# Reshaping a nanobody against FAM136A

The target is FAM136A, a small protein with this sequence: MAEEQQNRLQNAIDTMVKSLERDNIRKMQGKMFRCSAQCCEDNGASMQQVHHCIERCHTPLAQAQSLVTNELERFQNRLARCTMHCNDKAKDSFDSGSKEAQVKAQLEGCVIKCAEEHMNLIPSMTKKLKDALAQADK

The binder is a nanobody, which starts as: DVQLVESGGGLVQPGGSLRLSCAASESISNFAVLAWYRQGPGEQRELVAVITGDILIKYADSVKGRFTISRDNAKNMVYLLMSNLRPEDTAVYYCNRGYFGPWGQGTQVTVSS

Predicted structure:
Amino acid sequence: MAEEQQNRLQNAIDTMVKSLERDNIRKMQGKMFRCSAQCCEDNGASMQQVHHCIERCHTPLAQAQSLVTNELERFQNRLARCTMHCNDKAKDSFDSGSKEAQVKAQLEGCVIKCAEEHMNLIPSMTKKLKDALAQADK
Amino acid sequence: DVQLVESGGGLVQPGGSLRLSCAASESISNFAVLAWYRQGPGEQRELVAVITGDILIKYADSVKGRFTISRDNAKNMVYLLMSNLRPEDTAVYYCNRGYFGPWGQGTQVTVSS
């Protein structure tokens, strides 16, 4: 029950990340390589000028890497806090004398709710990331 | 369901190196996010390294320059190469495909001071 919802959330995140890679990051990586290749075609440039040119080509992809990894870390931390709160509430119920079966059901329902709430965030998070990646690709 | 099994931990001296391995029961080629976490005694589990796809890699500040995450999709393996180990790196290390459980048993790394 809770494990199934956790796996569904995990698969949804994998799908989102694969979409971001295919539709946005891969295109940026291709632009970076073409940009870098053009830097090498100027036979009049010094070695230092070529290296600096190539470094500038990498900046948009480096920014994209930070955007995606930071947002995924924030999502993970939010989800971890939600499930930790569930564990705290279950411990309080157990310490207050609730039956073990009732405590387990309460914990499972709470964790399922965490997973469902975070599943609902994925469409808006995907749009925010795609918009931010498009902006960085300029 | 996919099982991820950690191995390669052990006792090492400060400054030493270890390579942790994570074996998957199914193909990881479709897993967009793979990560290593660690949990020290009495501490919360913390992210150590994450690899997203083949090119997005992030490390915790405490391990940057010392640890390297990689994946081998053909072998269904995730690795964490740890070098210049410190006593503060003592923890149980876990690999995971995402943000929450279930967690495996992990692999113990102990760096003796």

The site is a helical surface, formed mainly by the target's Glu3 to Lys18 and Gln65 to Asn87. Numbering runs sequentially along each chain, with no antibody scheme, and CDR1, CDR2 and CDR3 are the nanobody's binding loops. Every structure and binding effect here is computed by a prediction model, not measured. Each trial makes its substitutions in the running best, initially the starting design.

## Phe100→Arg

What does a positive charge do in place of Phe100 in the binder's CDR3? The starting design has no reliable placement on the target, so the old residue has no contacts to report.

The substitution is expected to hurt and is dropped. The variant cannot be placed reliably either, leaving no structural explanation.

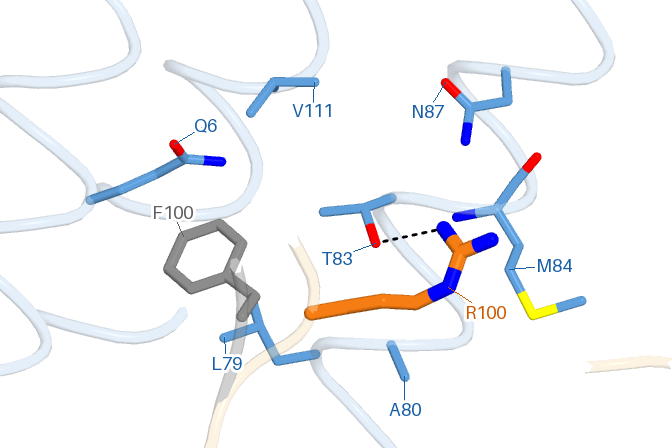
Phe100→Arg near the target's Gln6, Leu79 and Thr83, with the old side chain in gray, the new one in orange and target residues in blue. Only one of the repeated predictions is pictured each time, with dashes for its possible hydrogen bonds; some don't hold up in repeat predictions, and the text doesn't count them.

## Leu56→Met/Gly98→Leu

What happens with methionine in the binder's CDR2 and leucine in its CDR3? Neither Leu56 nor Gly98 has dependable contacts.

The modelled interface improves greatly, making this the running best. Met56 rests against the target's Gln65 and Val68. Leu98 lies against the target's Gln10, Ile13 and Gln76, and its backbone hydrogen-bonds to Gln10. Leucine may add nonpolar surface and restrain a flexible loop, but the credit belongs to the pair.

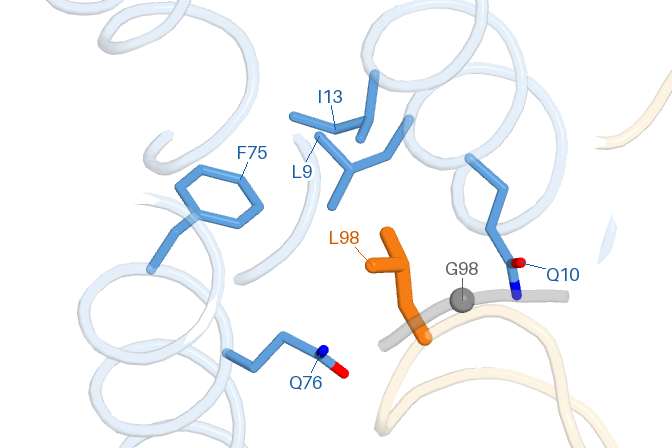
Gly98→Leu among the target's Leu9, Gln10, Ile13, Phe75 and Gln76.

## Asn30→Leu

How does leucine fare at the binder's Asn30, a CDR1 residue whose backbone hydrogen-bonds to the target's Lys18?

The variant is predicted to bind far more weakly and is discarded. It no longer docks convincingly. Leucine could make the same backbone bond, so the contacts do not explain this; asparagine may help shape the loop.

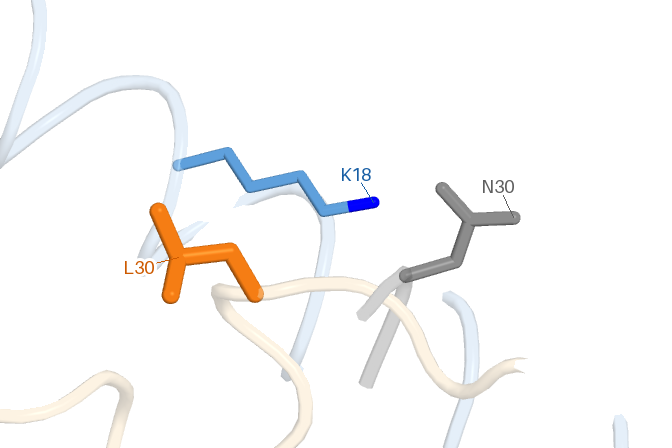
Asn30→Leu beside the target's Lys18, drawn on the earlier design's pose.

## Arg97→Gln/Tyr99→Phe

What if CDR3 trades away a charge and a hydroxyl? The binder's Arg97 forms a salt bridge with the target's Asp14 and hydrogen-bonds to Gln10 and Asn11. The binder's Tyr99 touches the target's Ala80 and makes a backbone hydrogen bond to Gln76.

Together they are predicted to destabilize the complex severely, and neither is kept. No dependable pose remains. The missing salt bridge is a plausible cause, though this trial cannot separate the substitutions.

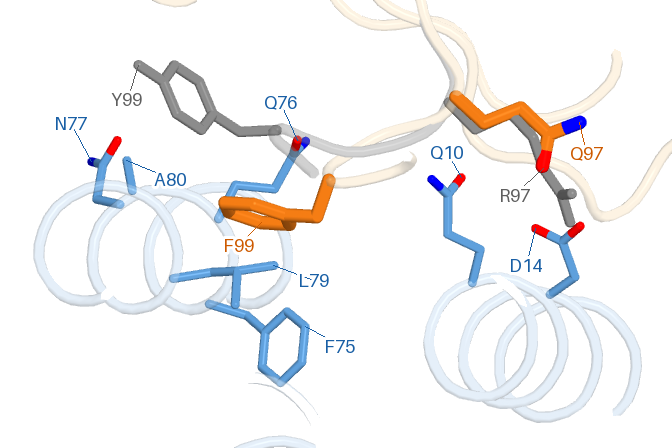
Arg97→Gln/Tyr99→Phe with the target's Gln10, Asp14, Gln76 and Ala80, drawn on the earlier design's pose.

## Arg97→Gln

What does glutamine alone do at the binder's Arg97, the partner of the target's Gln10, Asn11 and Asp14?

It is expected to hurt badly, so arginine stays. The binder's placement again becomes uncertain, probably because glutamine is shorter and has no charge to pair with Asp14. This substitution suffices for a large loss, which leaves the effect of Tyr99→Phe unknown.

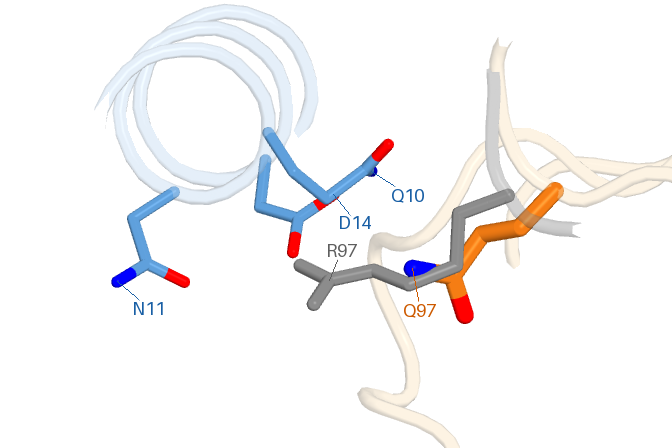
Arg97→Gln facing the target's Gln10, Asn11 and Asp14.

## Phe31→Asn/Thr52→Phe

What comes of removing a ring from CDR1 and adding one to CDR2? The binder's Phe31 only grazes the target's Asp14, while its Thr52 sits against the target's Val17 and Leu72.

The modelled interface deteriorates sharply, and the pair is dropped. Asn31 meets the target's Lys18, and Phe52 adds the target's Val68 and Thr69 to threonine's neighbours, so wider contact is no guarantee of improvement. The new ring may crowd the helices, or the old one may have supported CDR1.

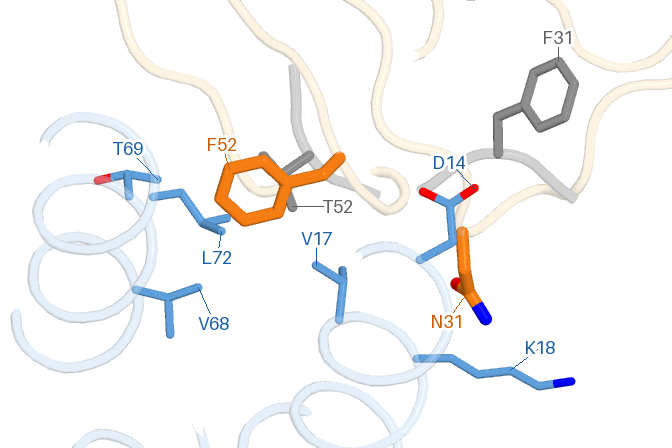
Phe31→Asn/Thr52→Phe with the target's Asp14, Val17, Lys18, Val68, Thr69 and Leu72.

## Val33→Thr

How does a polar residue of similar size compare with Val33 in the binder's CDR1? Valine lightly brushes the target's Ile13, Asp14, Val17, Leu72 and Gln76.

Predicted binding is far weaker, so valine stays. The variant has no trustworthy pose. Much of this patch is hydrophobic, and threonine's hydroxyl may be buried there without a partner.

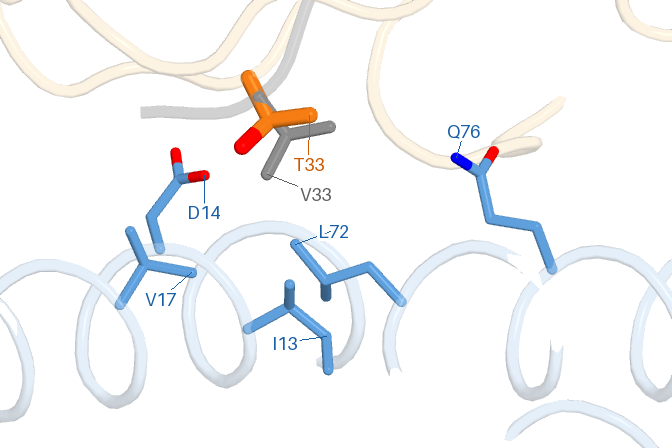
Val33→Thr near the target's Ile13, Asp14, Val17, Leu72 and Gln76, drawn on the earlier design's pose.

## Asn30→Pro

What does rigid proline do at the binder's Asn30, with its backbone bond to the target's Lys18?

It is predicted to destabilize the complex greatly and is set aside. The model cannot settle on a placement. Proline restricts the backbone, and like leucine it may disturb a loop shape that asparagine allows.

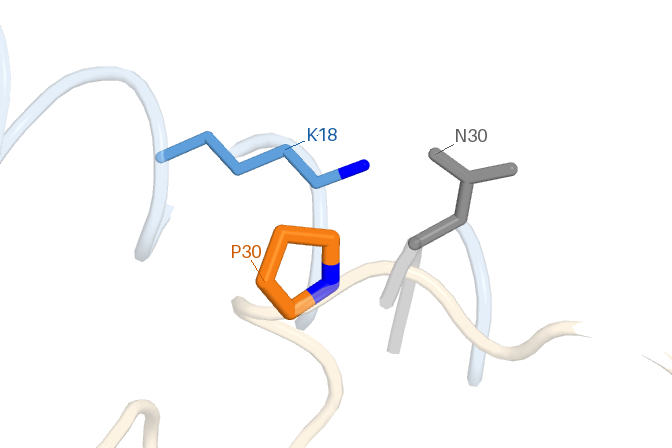
Asn30→Pro beside the target's Lys18, drawn on the earlier design's pose.

## Gly101→Met

What follows from giving the binder's Gly101 a long side chain? This CDR3 glycine makes only glancing contact with the target's Gln6.

The substitution is expected to help, and the variant becomes the running best. Met101 hydrogen-bonds to Gln6 through its backbone and reaches the target's Leu107. Its flexible, nonpolar side chain probably covers surface that glycine leaves open.

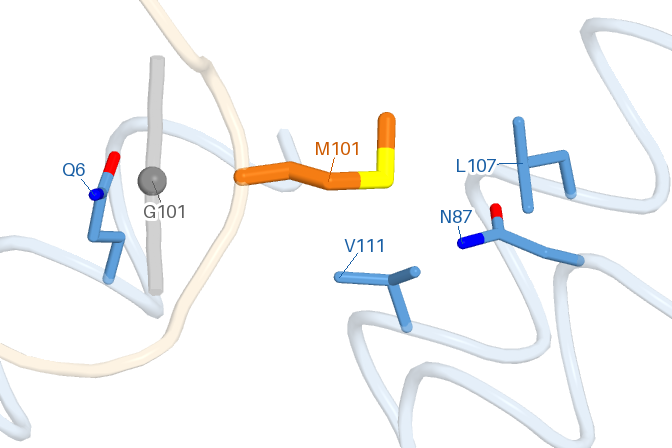
Gly101→Met with the target's Gln6, Asn87, Leu107 and Val111.

## Asn30→Glu

How does a negative charge fare at the binder's Asn30, whose backbone bonds to the target's positively charged Lys18?

The modelled interface deteriorates badly, and asparagine remains. No credible pose emerges, despite the chance of a salt bridge. With nonpolar, rigid and acidic replacements all faring poorly, the likeliest reading is that CDR1's conformation depends on asparagine.

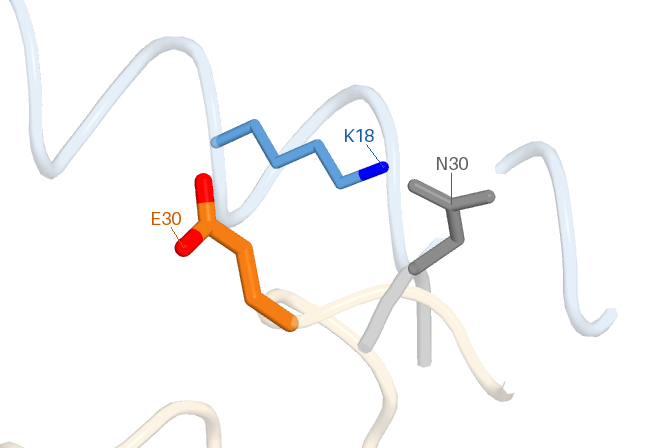
Asn30→Glu beside the target's Lys18, drawn on the earlier design's pose.

## Phe100→Arg, with Met56, Leu98 and Met101

What does arginine do at position 100 in the current binder? Phe100 now lies against the target's Gln6, Leu79, Thr83, Val111 and Ala115.

This variant is predicted to bind far more tightly and takes over as the running best. Arg100 runs along the target's Gln6 and Gln10 and hydrogen-bonds to Asn7, polar neighbours that suit it. Elsewhere, the binder's Tyr37 gains contact with the target's Gln76, and its Tyr99 with Thr83. The binder's Leu98 trades side-chain contact with the target's Leu9 and Gln10 for Phe75.

The same substitution was expected to hurt the starting design, so arginine probably pays off only once other residues position the loop.

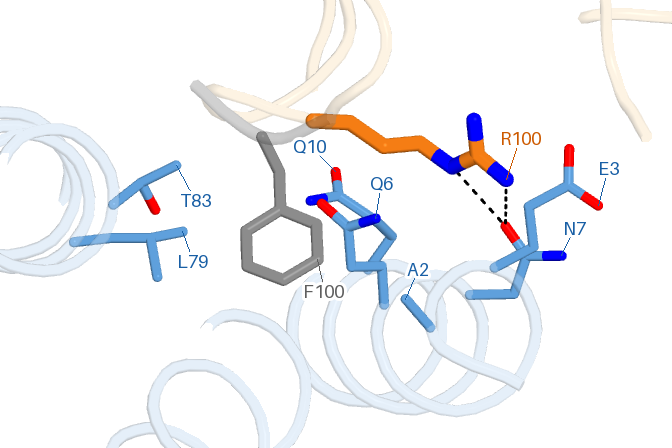
Phe100→Arg with the target's Gln6, Asn7, Gln10, Leu79 and Thr83.

## Arg97→Asn

What about asparagine at the binder's Arg97, which touches the target's Gln10, hydrogen-bonds to Asn11 and pairs with Asp14?

A large drop in predicted binding leaves arginine in place. Asn97 keeps only the Gln10 contact, and although the binder's Phe31 now reaches that residue too, backbone bonds from the binder's Asn30, Val33 and Leu98 disappear. As with glutamine, a shorter, neutral side chain seems unable to anchor the loops to this helix.

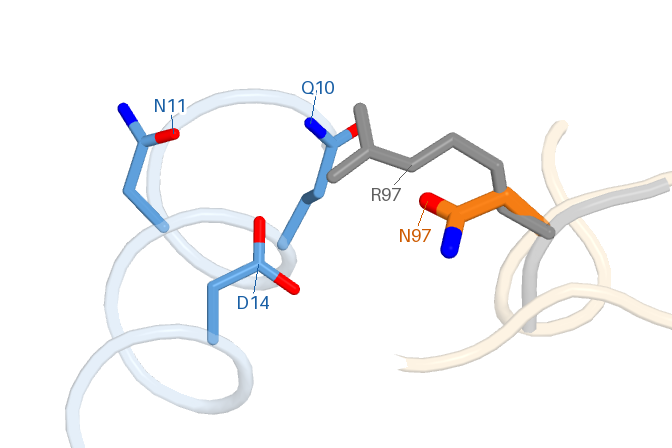
Arg97→Asn facing the target's Gln10, Asn11 and Asp14.

## Lys58→Tyr/Arg100→Tyr

What if tyrosines replace two of the binder's positive residues? Lys58 in CDR2 forms a salt bridge with the target's Glu73, hydrogen-bonds to Asn70 and touches Thr69. Arg100 engages the target's Gln6, Asn7 and Gln10.

The pair is expected to hurt greatly and is dropped. The binder loses its well-defined position. Rigid, neutral rings probably cannot reproduce these polar contacts, though either substitution could be responsible.

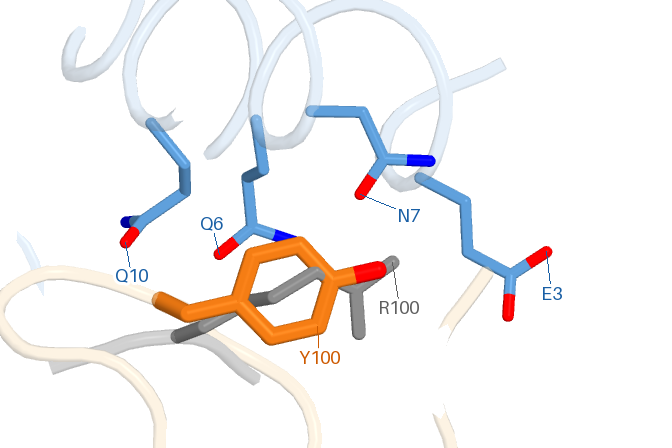
Arg100→Tyr near the target's Glu3, Gln6, Asn7 and Gln10, drawn on the earlier design's pose.

## Leu98→Gly/Met101→Gly

What happens when CDR3 gets its original glycines back? The binder's Leu98 touches the target's Phe75 and Gln76, and its Met101 now rests on Thr83. Their backbones bond to the target's Gln10 and Gln6, respectively.

The double reversal is predicted to destabilize the complex severely, so both side chains stay. The pose becomes unreliable, probably because glycines remove packing and loosen the loop. The share due to each is unresolved.

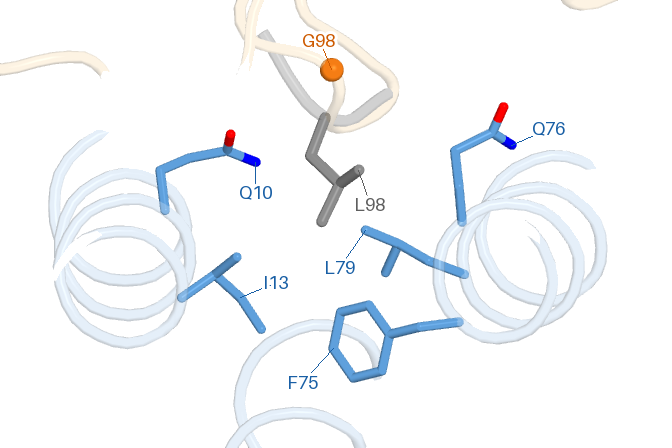
Leu98→Gly with the target's Gln10, Ile13, Phe75, Gln76 and Leu79, drawn on the earlier design's pose.

## Arg100→Lys

How does lysine compare with the binder's Arg100, which lies along the target's Gln6 and Gln10 and bonds to Asn7?

Predicted binding is essentially unchanged, and the running best keeps arginine. Lys100 preserves those contacts and adds a salt bridge to the target's Glu3, while the binder's Leu98 loses touch with the target's Phe75. Either long, positive side chain appears to suit this spot.

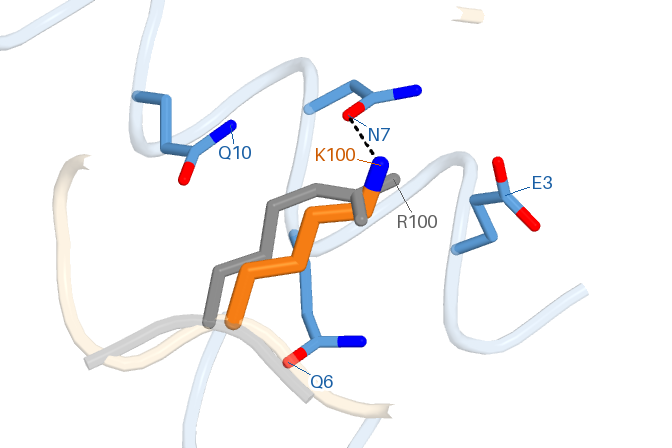
Arg100→Lys with the target's Glu3, Gln6, Asn7 and Gln10.

## Ile55→Thr

What does threonine do at Ile55 in the binder's CDR2, which just skims the target's Gln65?

The modelled interface holds about level, and the substitution is not adopted. Thr55 skims Gln65 too. The binder's Leu98 regains side-chain contact with the target's Gln10, while its Tyr37 loses Gln76. Position 55 is probably too peripheral for this swap to matter.

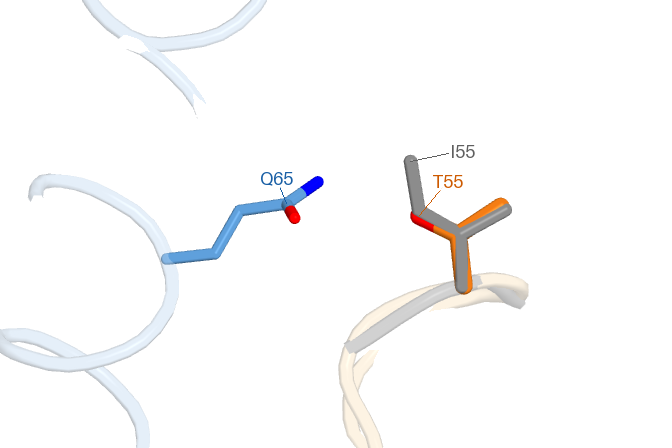
Ile55→Thr beside the target's Gln65.

## What FAM136A wants from a binder

The overall best carries Leu56→Met/Gly98→Leu/Phe100→Arg/Gly101→Met. It has a confidently modelled interface and is predicted to bind far more tightly than the start.

Its sequence is: DVQLVESGGGLVQPGGSLRLSCAASESISNFAVLAWYRQGPGEQRELVAVITGDIMIKYADSVKGRFTISRDNAKNMVYLLMSNLRPEDTAVYYCNRLYRMPWGQGTQVTVSS

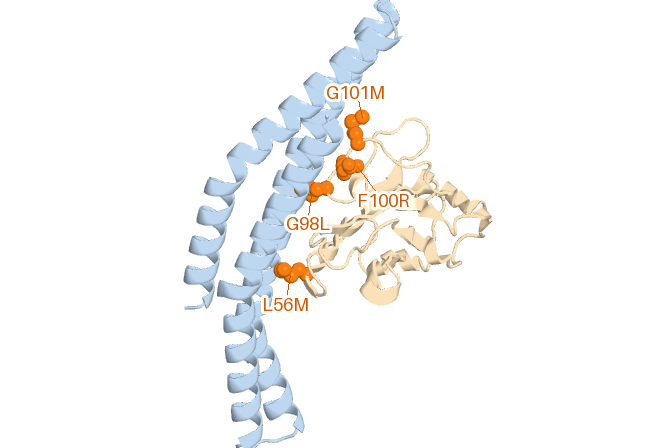
The final complex, with the target in pale blue, the binder in pale orange and side chains that differ from the start as orange spheres.

The predictions favor long, positive side chains against the target's first helix: arginine at binder position 97 for Asp14 and Asn11, and arginine or lysine at 100 for Gln6, Asn7 and Gln10, once the surrounding loop supports it. The binder's Lys58 makes a further charge pair with the target's Glu73, though it is never tested alone.

They also favor nonpolar packing: the binder's Val33 near the target's Ile13, Val17 and Leu72, its Met101 near Thr83 and, as a pair, its Met56 and Leu98 near Val68 and Phe75. The binder's Tyr99 covers the target's Gln76, Ala80, Thr83 and Met84, and backbone bonds hold CDR1 to Asp14 and Lys18. Binder position 55 accepts isoleucine or threonine.

In the binder, the predictions argue against replacing Asn30, putting a shorter, neutral residue at 97 or adding a hydroxyl at 33. They also disfavor three combinations: glycines at 98 and 101, tyrosines at 58 and 100, and asparagine at 31 with phenylalanine at 52.